Scientist: The target is a DUF503 domain-containing protein from Chloroflexota, with the sequence MPIVSCWLELDLPSRTLKEKRSIVKHIVNRVRQHFNVAAAEMELQDVVGSATLCFVTVSNDYRYAEGLLEQVVAWVERERPDVVIVEYSIEEV

The starting antibody Fv, numbered sequentially along each chain, is VH: QVQLQQSGSELVRPGASVKLSCKASGYTENLIDSHWVKQRPGQGLEWIGTIGTSSGKIYYDEKFKNKATLTVDTSSSTAFMQLSSLTSEDSAVYFCTRRALDDDDDDIVEYWGQGTLVTVSA VL: QAVVTQESALTTSPGETVTLTCRSSTGAVTTGNFANWVQEKPDHFFTGLIGDTDYRFPGVPARFSGSLIGHKAALTITGAQTEDESVYFCALWIGSSRVFGGGTKLTVL

Predicted structure:
């Protein structure tokens, strides 16, 4: 199956939903701009200090798709060091 | 707006330690990180390390991981760098840079401090 | 040891377009290197211009833009002004380190 997803669980430093939404918007928008992926917040929309994000790509080469999604995770680590990555998983859909 | 104020010049002896500070003032609610940079005359800029503001996650350049210790006090919005076992090679101007997310405009802003001169002299 | 290379000096004139480049010794520069551009004016006055390759910080004049050109990061000044005479540094994340270039001295005659 050439469709690959990355689920990313985050602890956020936000103290209000407005602050959280700004953090999530920054991550989602910049990832979409830099990488050939679809991106969305999937769960915990009303939880101030947490977010669950999903990134999806398609490729005829699983290792290429996995590598691209690892680069997305690395982007979050470098550009948002204030955010804690609790867990992530990369899976074929 | 955020303003960064770094601590004053230091004149220290070889073998001593010094702790530099970088206080952010103004709208400091969404500080992302602090970077520390060394500038010696004729040597350009060297990155020392980065600390995430609320996470405490730290990245060091390999050359500085046994020289520098980065900390942050989120309650005072102040980042710190301690330099240990000072030698003449540590004489330089040290800069703090900090990034912030502006909730209203969803902008990332990068601020630079004025620098702190450290002179290591026998 | 990764090395980041910039032109040592460039000369331009008011109104001209000038492009400064930033090359990595380890390979092509990509968005995964998070290119950052900083302007230094006399008395150690640093101003951040561009982060994350092409993100112009608020307050930075629109004549400054960041991009990737070929295998390099680039800072383009479209319509250079005399106050743009400065030293410009780029920095790239390479592996677990952030590496500064040697700086480009831009002269605007």
């Amino acid at each position: 199956m050439p469709i690959v997803s990355c689920w990313l669980e985050l602890d956020l430093p936000s103290r209000t939903l407005k602050e959280k939404r700004s953090i999530v918007k920054h991550i989602v928008n910049r990832v979409r701009q830099h990488f050939n992926v679809a991106a969305a917040e999937m769960e915990l929309q009303d939880v101030v200090g947490s977010a669950t994000l999903c990134f999806v790509t398609v490729s005829n080469d699983y290792r290429y798709a996995e590598g691209l999604l690892e680069q997305v995770v690395a982007w979050v680590e470098r550009e948002r060091p204030d955010v804690v990555i609790v867990e992530y998983s990369i899976e074929e859909v | 707006q955020v303003q960064l104020q770094q601590s004053g010049s230091e004149l220290v002896r070889p073998g001593a330690s010094v702790k530099l500070s970088c206080k952010a003032s103004g709208y400091t609610e969404n500080l992302i990180d602090s970077h520390w940079v060394k500038q010696r005359p004729g040597q350009g800029l060297e990155w020392i390390g980065t600390i995430g503001t609320s996470s405490g996650k730290i990245y060091y350049d390999e050359k500085f991981k046994n020289k520098a210790t980065l900390t942050v006090d989120t309650s005072s919005s102040t980042a710190f760098m301690q330099l240990s076992s000072l030698t003449s090679e540590d004489s330089a101007v040290y800069f703090c840079t900090r990034r912030a997310l502006d909730d209203d405009d969803d902008d990332i802003v990068e601020y630079w401090g004025q620098g702190t001169l450290v002179t290591v002299s026998a | 040891q990764a090395v980041v290379t910039q032109e040592s000096a460039l000369t331009t004139s008011p109104g001209e377009t000038v492009t400064l480049t930033c090359r990595s010794s380890t390979g092509a520069v990509t968005t995964g290197n998070f290119a950052n551009w900083v302007q230094e004016k006399p008395d150690h006055f640093f101003t951040g211009l561009i982060g994350d390759t092409d993100y112009r910080f608020p307050g930075v004049p629109a004549r400054f833009s960041g991009s990737l050109i070929g295998h390099k990061a680039a800072l383009t000044i479209t319509g250079a002004q005399t106050e743009d005479e400065s030293v410009y540094f780029c920095a790239l994340w390479i592996g677990s380190s952030r590496v500064f270039g040697g700086g480009t001295k831009l002269t605007v005659l």

Colleague: All structures and binding effects here are computed, not measured.

Scientist: What does light-chain F34W do?

Colleague: The modelled interface deteriorates sharply. In CDR-L1, the phenylalanine rests against W75, R78 and E79 on a target helix, while the tryptophan mutant yields no reliable complex. The larger ring may simply not fit.

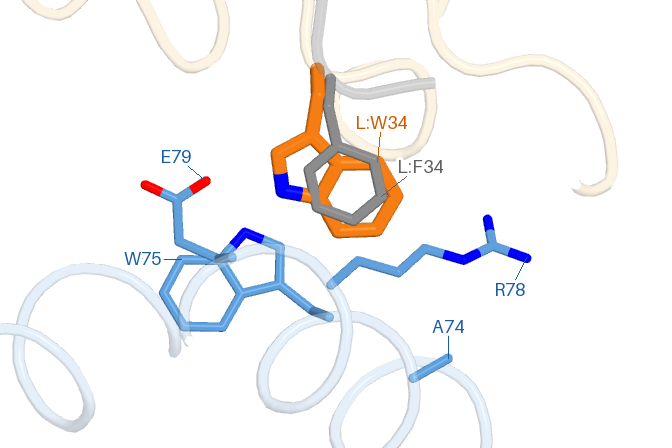
Light-chain F34W near target A74, W75, R78 and E79, with the old side chain gray, the new one orange and the target's residues blue. Throughout, dashed lines are the polar contacts of just the one model drawn; the text follows the consensus of the predictions, so the two can differ.

Scientist: And heavy-chain D33E/D103L?

Colleague: The predicted effect is strongly negative. D33 in CDR-H1 touches target P81, and D103 in CDR-H3 hydrogen-bonds through its backbone to target S22 while lying near the like-charged E19. The mutant cannot be placed with confidence, and either substitution could be responsible.

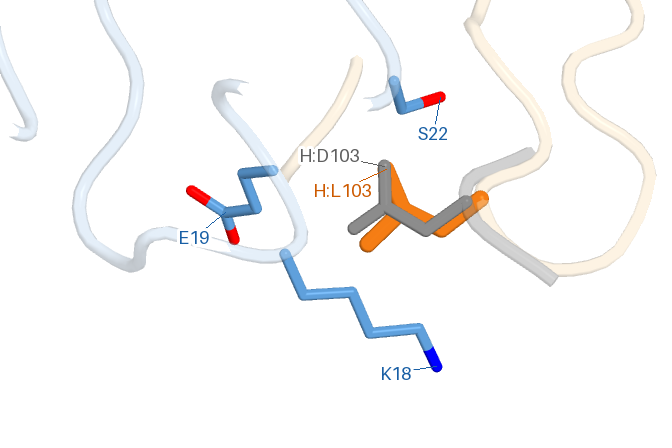
Heavy-chain D103L beside target K18, E19 and S22.

Scientist: What about heavy-chain E29S/S34A?

Colleague: The modelled interface improves, and this becomes the reference. In CDR-H1, E29 puts a negative charge near target E19, whereas serine only grazes target R15 and E19. Position 34 makes no lasting contact either way. Relief of repulsion is plausible, though this pair cannot assign the credit.

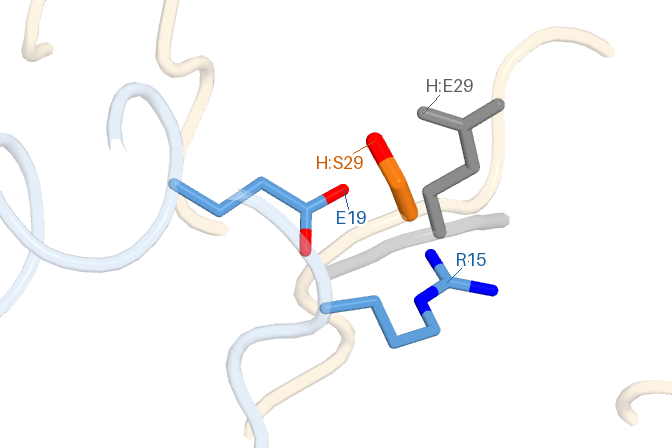
Heavy-chain E29S with target R15 and E19.

Scientist: How does light-chain D52Y fare?

Colleague: It is predicted to be highly deleterious, with no dependable binding mode. This CDR-L2 aspartate forms a salt bridge with target R30 and hydrogen bonds with target H34 and W75. Tyrosine removes the charge and probably crowds that network.

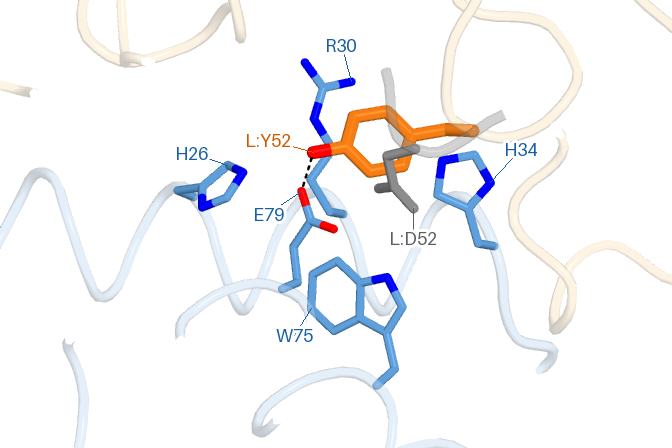
Light-chain D52Y among target H26, R30, H34, W75 and E79.

Scientist: What happens with light-chain T31I?

Colleague: The predicted effect is strongly positive, so I31 joins the reference. Both residues lie against target H34 from CDR-L1, so the contacts alone don't explain the gain. A larger, nonpolar side chain may cover the histidine ring better.

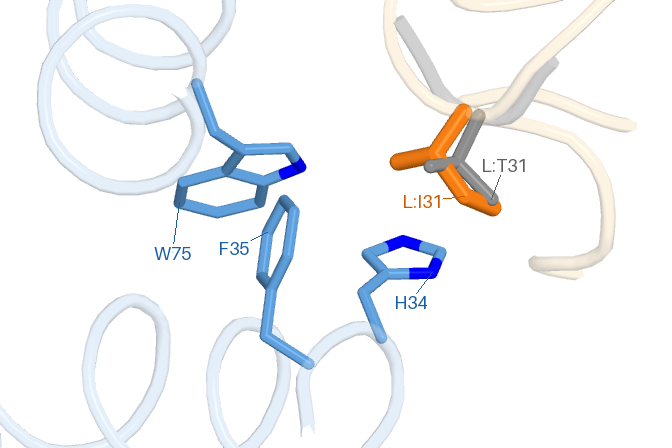
Light-chain T31I near target H34, F35 and W75.

Scientist: And heavy-chain D106P?

Colleague: It is predicted to be neutral, and the reference stands. Proline in CDR-H3 still touches target K25, but loses the aspartate's salt bridge to it and the hydrogen bond to target S22. Those bonds may be dispensable, or offset by new contacts, such as heavy-chain L101 with target H26.

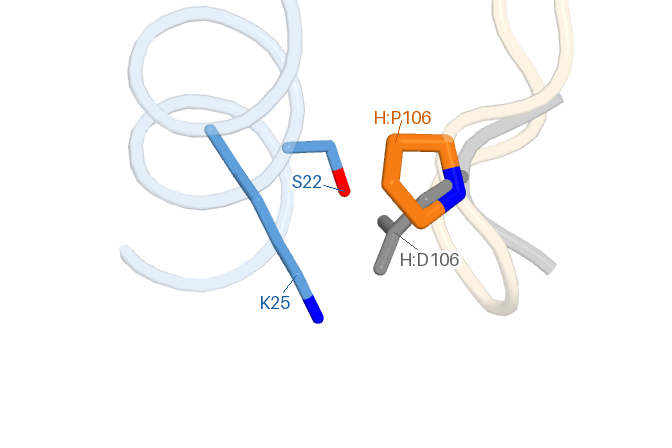
Heavy-chain D106P beside target S22 and K25.

Scientist: What if it comes as heavy-chain S55T/A100R/D106P?

Colleague: Then the modelled interface deteriorates markedly. T55 in CDR-H2 keeps serine's hydrogen bond to the target P81 backbone and reaches V83, while P106 lies along target S22, K25 and H26. Heavy-chain D103 loses touch with target K18 and E19. Since proline alone is tolerated, R100 might be disturbing CDR-H3, although it has no stable target contact and is not isolated here.

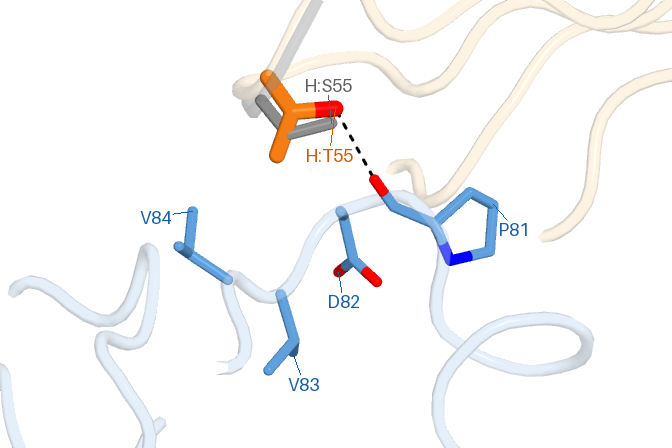
Heavy-chain S55T along target P81, D82, V83 and V84.

Scientist: How about heavy-chain D33E with light-chain I31Q?

Colleague: The pair is predicted to be very deleterious. The reference's D33 meets target P81 and its I31 meets target H34, but the mutant has no trustworthy pose. Both mutants containing D33E behave this way, which casts suspicion on the longer acid, though each carries another substitution.

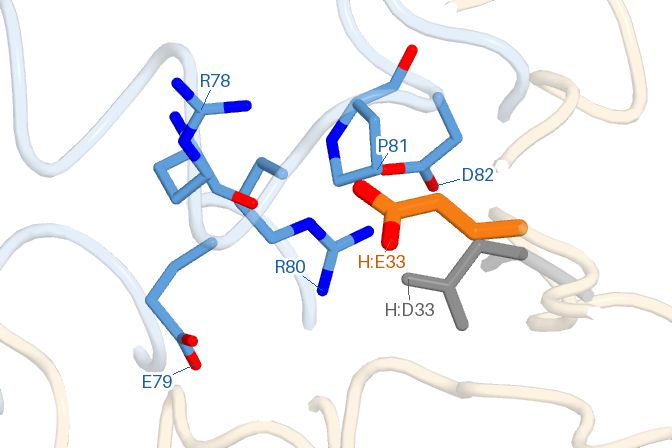
Heavy-chain D33E laid onto the earlier design's pose, near target R78, E79, R80, P81 and D82.

Scientist: What does heavy-chain S29E show?

Colleague: A large negative predicted effect. Restoring glutamate puts like charge back beside target E19, and a new salt bridge from heavy-chain D103 to target K18 doesn't compensate. Heavy-chain A34 remains, so this isolates position 29 and supports the repulsion explanation.

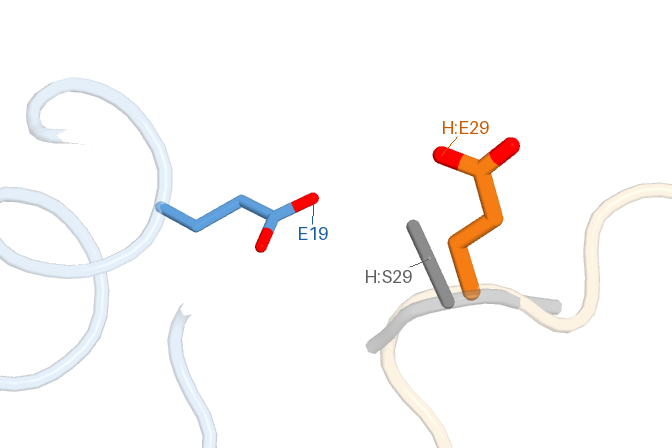
Heavy-chain S29E next to target E19.

Scientist: And light-chain I31N/D54F?

Colleague: The modelled interface deteriorates substantially. N31 trades isoleucine's packing against target H34 for a hydrogen bond to its backbone. F54 in CDR-L2 touches that histidine but gives up the aspartate's salt bridge to target R30. Either loss could matter.

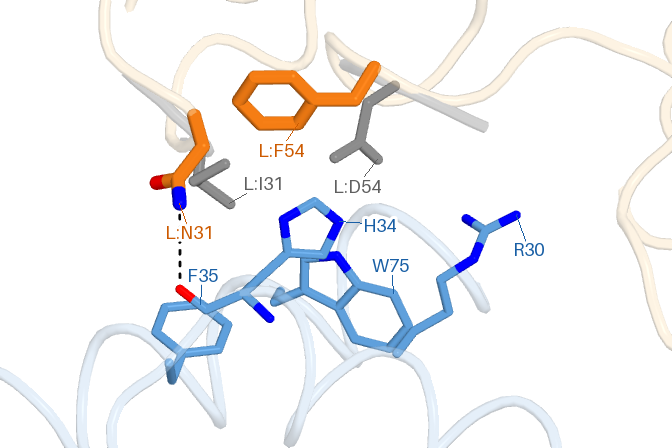
Light-chain I31N/D54F with target R30, H34, F35 and W75.

Scientist: What about light-chain I31R alone?

Colleague: That is predicted to be strongly deleterious, even though arginine both touches target H34 and hydrogen-bonds to it. Taken with the threonine, glutamine and asparagine variants, this suggests the site values a nonpolar surface above an extra hydrogen bond.

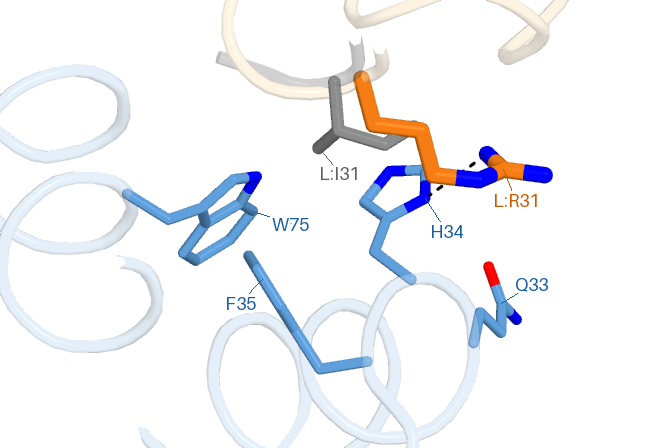
Light-chain I31R near target Q33, H34, F35 and W75.

Scientist: How does heavy-chain S54D/D103N with light-chain Y55I turn out?

Colleague: The predicted effect is very negative. Heavy-chain position 54 still meets target P13, and light-chain position 55 still meets target R30. N103 makes a backbone hydrogen bond to target S22 but leaves K18 and E19, and heavy-chain D106 loses its bond to S22. Removing a like charge near target E19 doesn't ensure a gain, but no single substitution can be blamed.

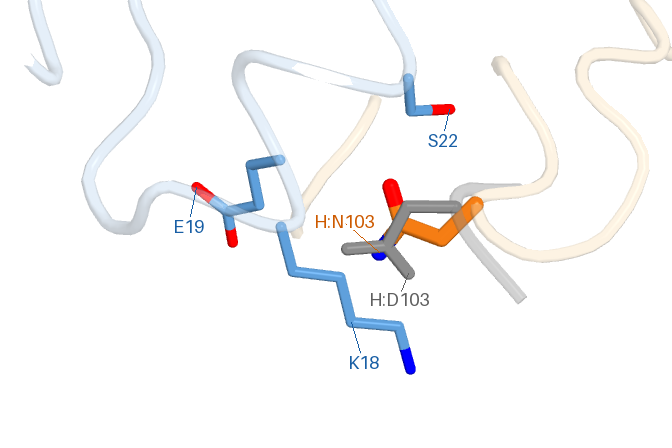
Heavy-chain D103N with target K18, E19 and S22.

Scientist: And heavy-chain I32N/L101W with light-chain S96Y?

Colleague: The modelled interface deteriorates severely, leaving no credible arrangement. In the reference, I32 lies against the target loop at R80, P81 and D82, L101 against helical S22 and I23, and S96 just brushes R78. Lost hydrophobic packing or added bulk could each explain it.

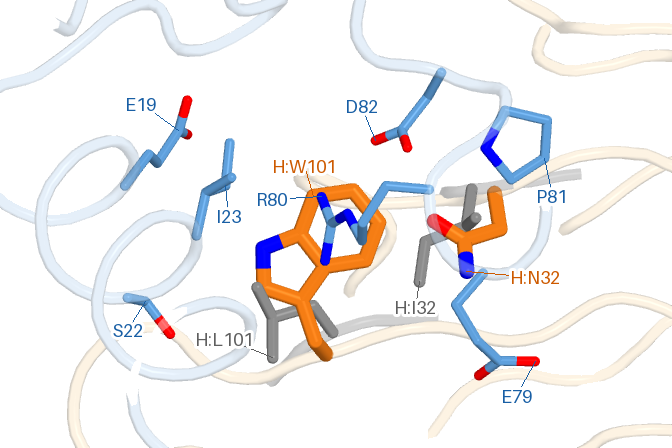
Heavy-chain I32N/L101W laid onto the earlier design's pose, near target E19, S22, I23 and E79 to D82.

Scientist: What about heavy-chain S55T/I58L with light-chain S96D?

Colleague: This is predicted to be beneficial, and all three enter the reference. D96 in CDR-L3 turns a glancing contact with target R78 into a salt bridge. T55 again adds target V83, while position 58 stays off the target. Heavy-chain S54 leaves target P13 to hydrogen-bond to the D82 backbone, and heavy-chain K57 pairs with target E77. Those CDR-H2 contacts also arise in the unfavorable S55T/A100R/D106P mutant, so they guarantee nothing, and the credit stays with the group.

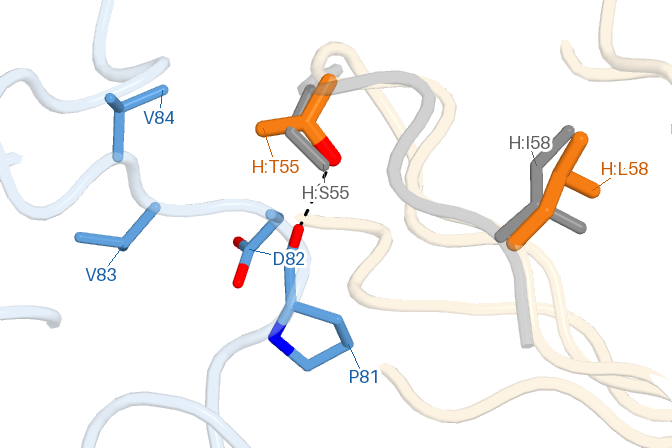
Heavy-chain S55T/I58L near target P81, D82, V83 and V84.

Scientist: Does light-chain D96E change anything?

Colleague: The predicted effect is neutral, so D96 stays. Both acids form the salt bridge with target R78, whose flexible side chain presumably accommodates either length.

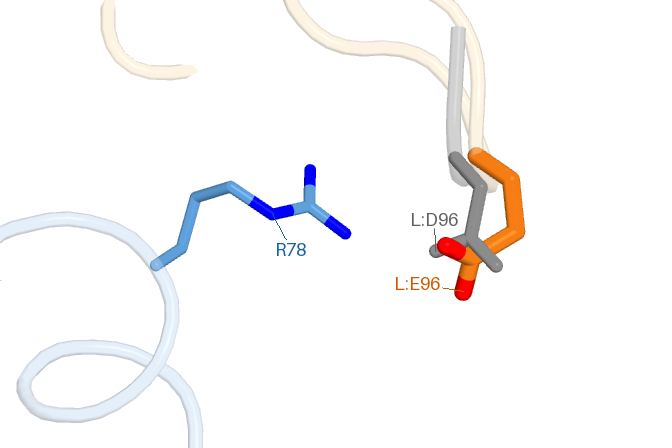
Light-chain D96E beside target R78.

Scientist: And heavy-chain R99E with light-chain W93Q?

Colleague: It is predicted to be highly deleterious, with no convincing complex. R99 in CDR-H3 forms a salt bridge with target E79 and hydrogen-bonds to its backbone, while W93 in CDR-L3 leans on target R78. The charge reversal probably creates repulsion, but the missing aromatic ring could also contribute.

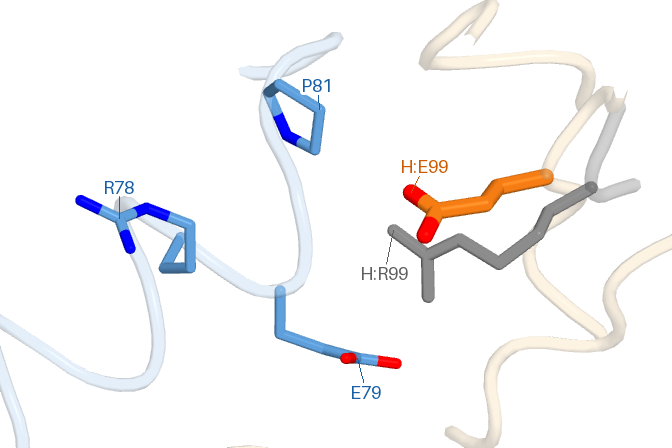
Heavy-chain R99E laid onto the earlier design's pose, near target R78, E79 and P81.

Scientist: Which design is best overall?

Colleague: The one carrying heavy-chain E29S/S34A/S55T/I58L and light-chain T31I/S96D. Its modelled interface is confident and greatly improved over the start. In it, heavy-chain S29 hydrogen-bonds to target E19, and light-chain I31 touches target F35 as well as H34. Its sequence is VH: QVQLQQSGSELVRPGASVKLSCKASGYTSNLIDAHWVKQRPGQGLEWIGTIGTSTGKLYYDEKFKNKATLTVDTSSSTAFMQLSSLTSEDSAVYFCTRRALDDDDDDIVEYWGQGTLVTVSA VL: QAVVTQESALTTSPGETVTLTCRSSTGAVTIGNFANWVQEKPDHFFTGLIGDTDYRFPGVPARFSGSLIGHKAALTITGAQTEDESVYFCALWIGDSRVFGGGTKLTVL

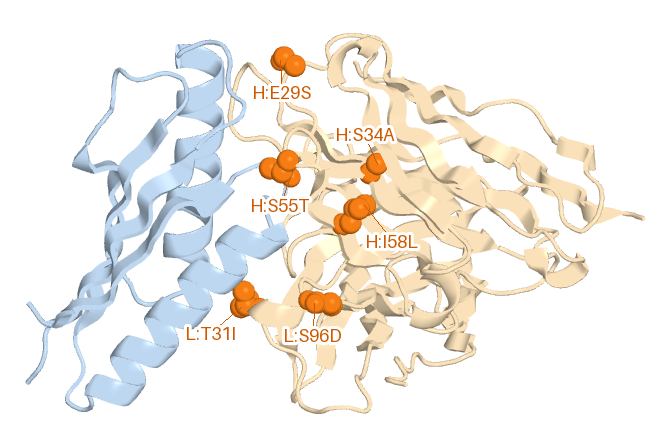
The whole final complex, with the target pale blue, the binder pale orange and side chains that differ from the start as orange spheres.

Scientist: So what does this target want from a binder?

Colleague: The predictions most clearly favor nonpolar isoleucine at light-chain 31 against target H34, and small, uncharged serine at heavy-chain 29 beside target E19. They also favor keeping light-chain F34 against the target's W75 helix and light-chain D52 paired with target R30.

With less certainty, since the evidence comes from combined substitutions, they favor complementary charges: light-chain D54 for target R30, heavy-chain R99 for target E79, and either acid at light-chain 96 for target R78. The same caution applies to keeping heavy-chain I32, D33 and T55 along the target's P81 loop, heavy-chain L101 against target S22 and I23, and light-chain W93 against target R78. Heavy-chain D106 appears replaceable.

They argue against an acid at heavy-chain 29, polar or charged residues at light-chain 31, and bulkier side chains at light-chain 34 and 52.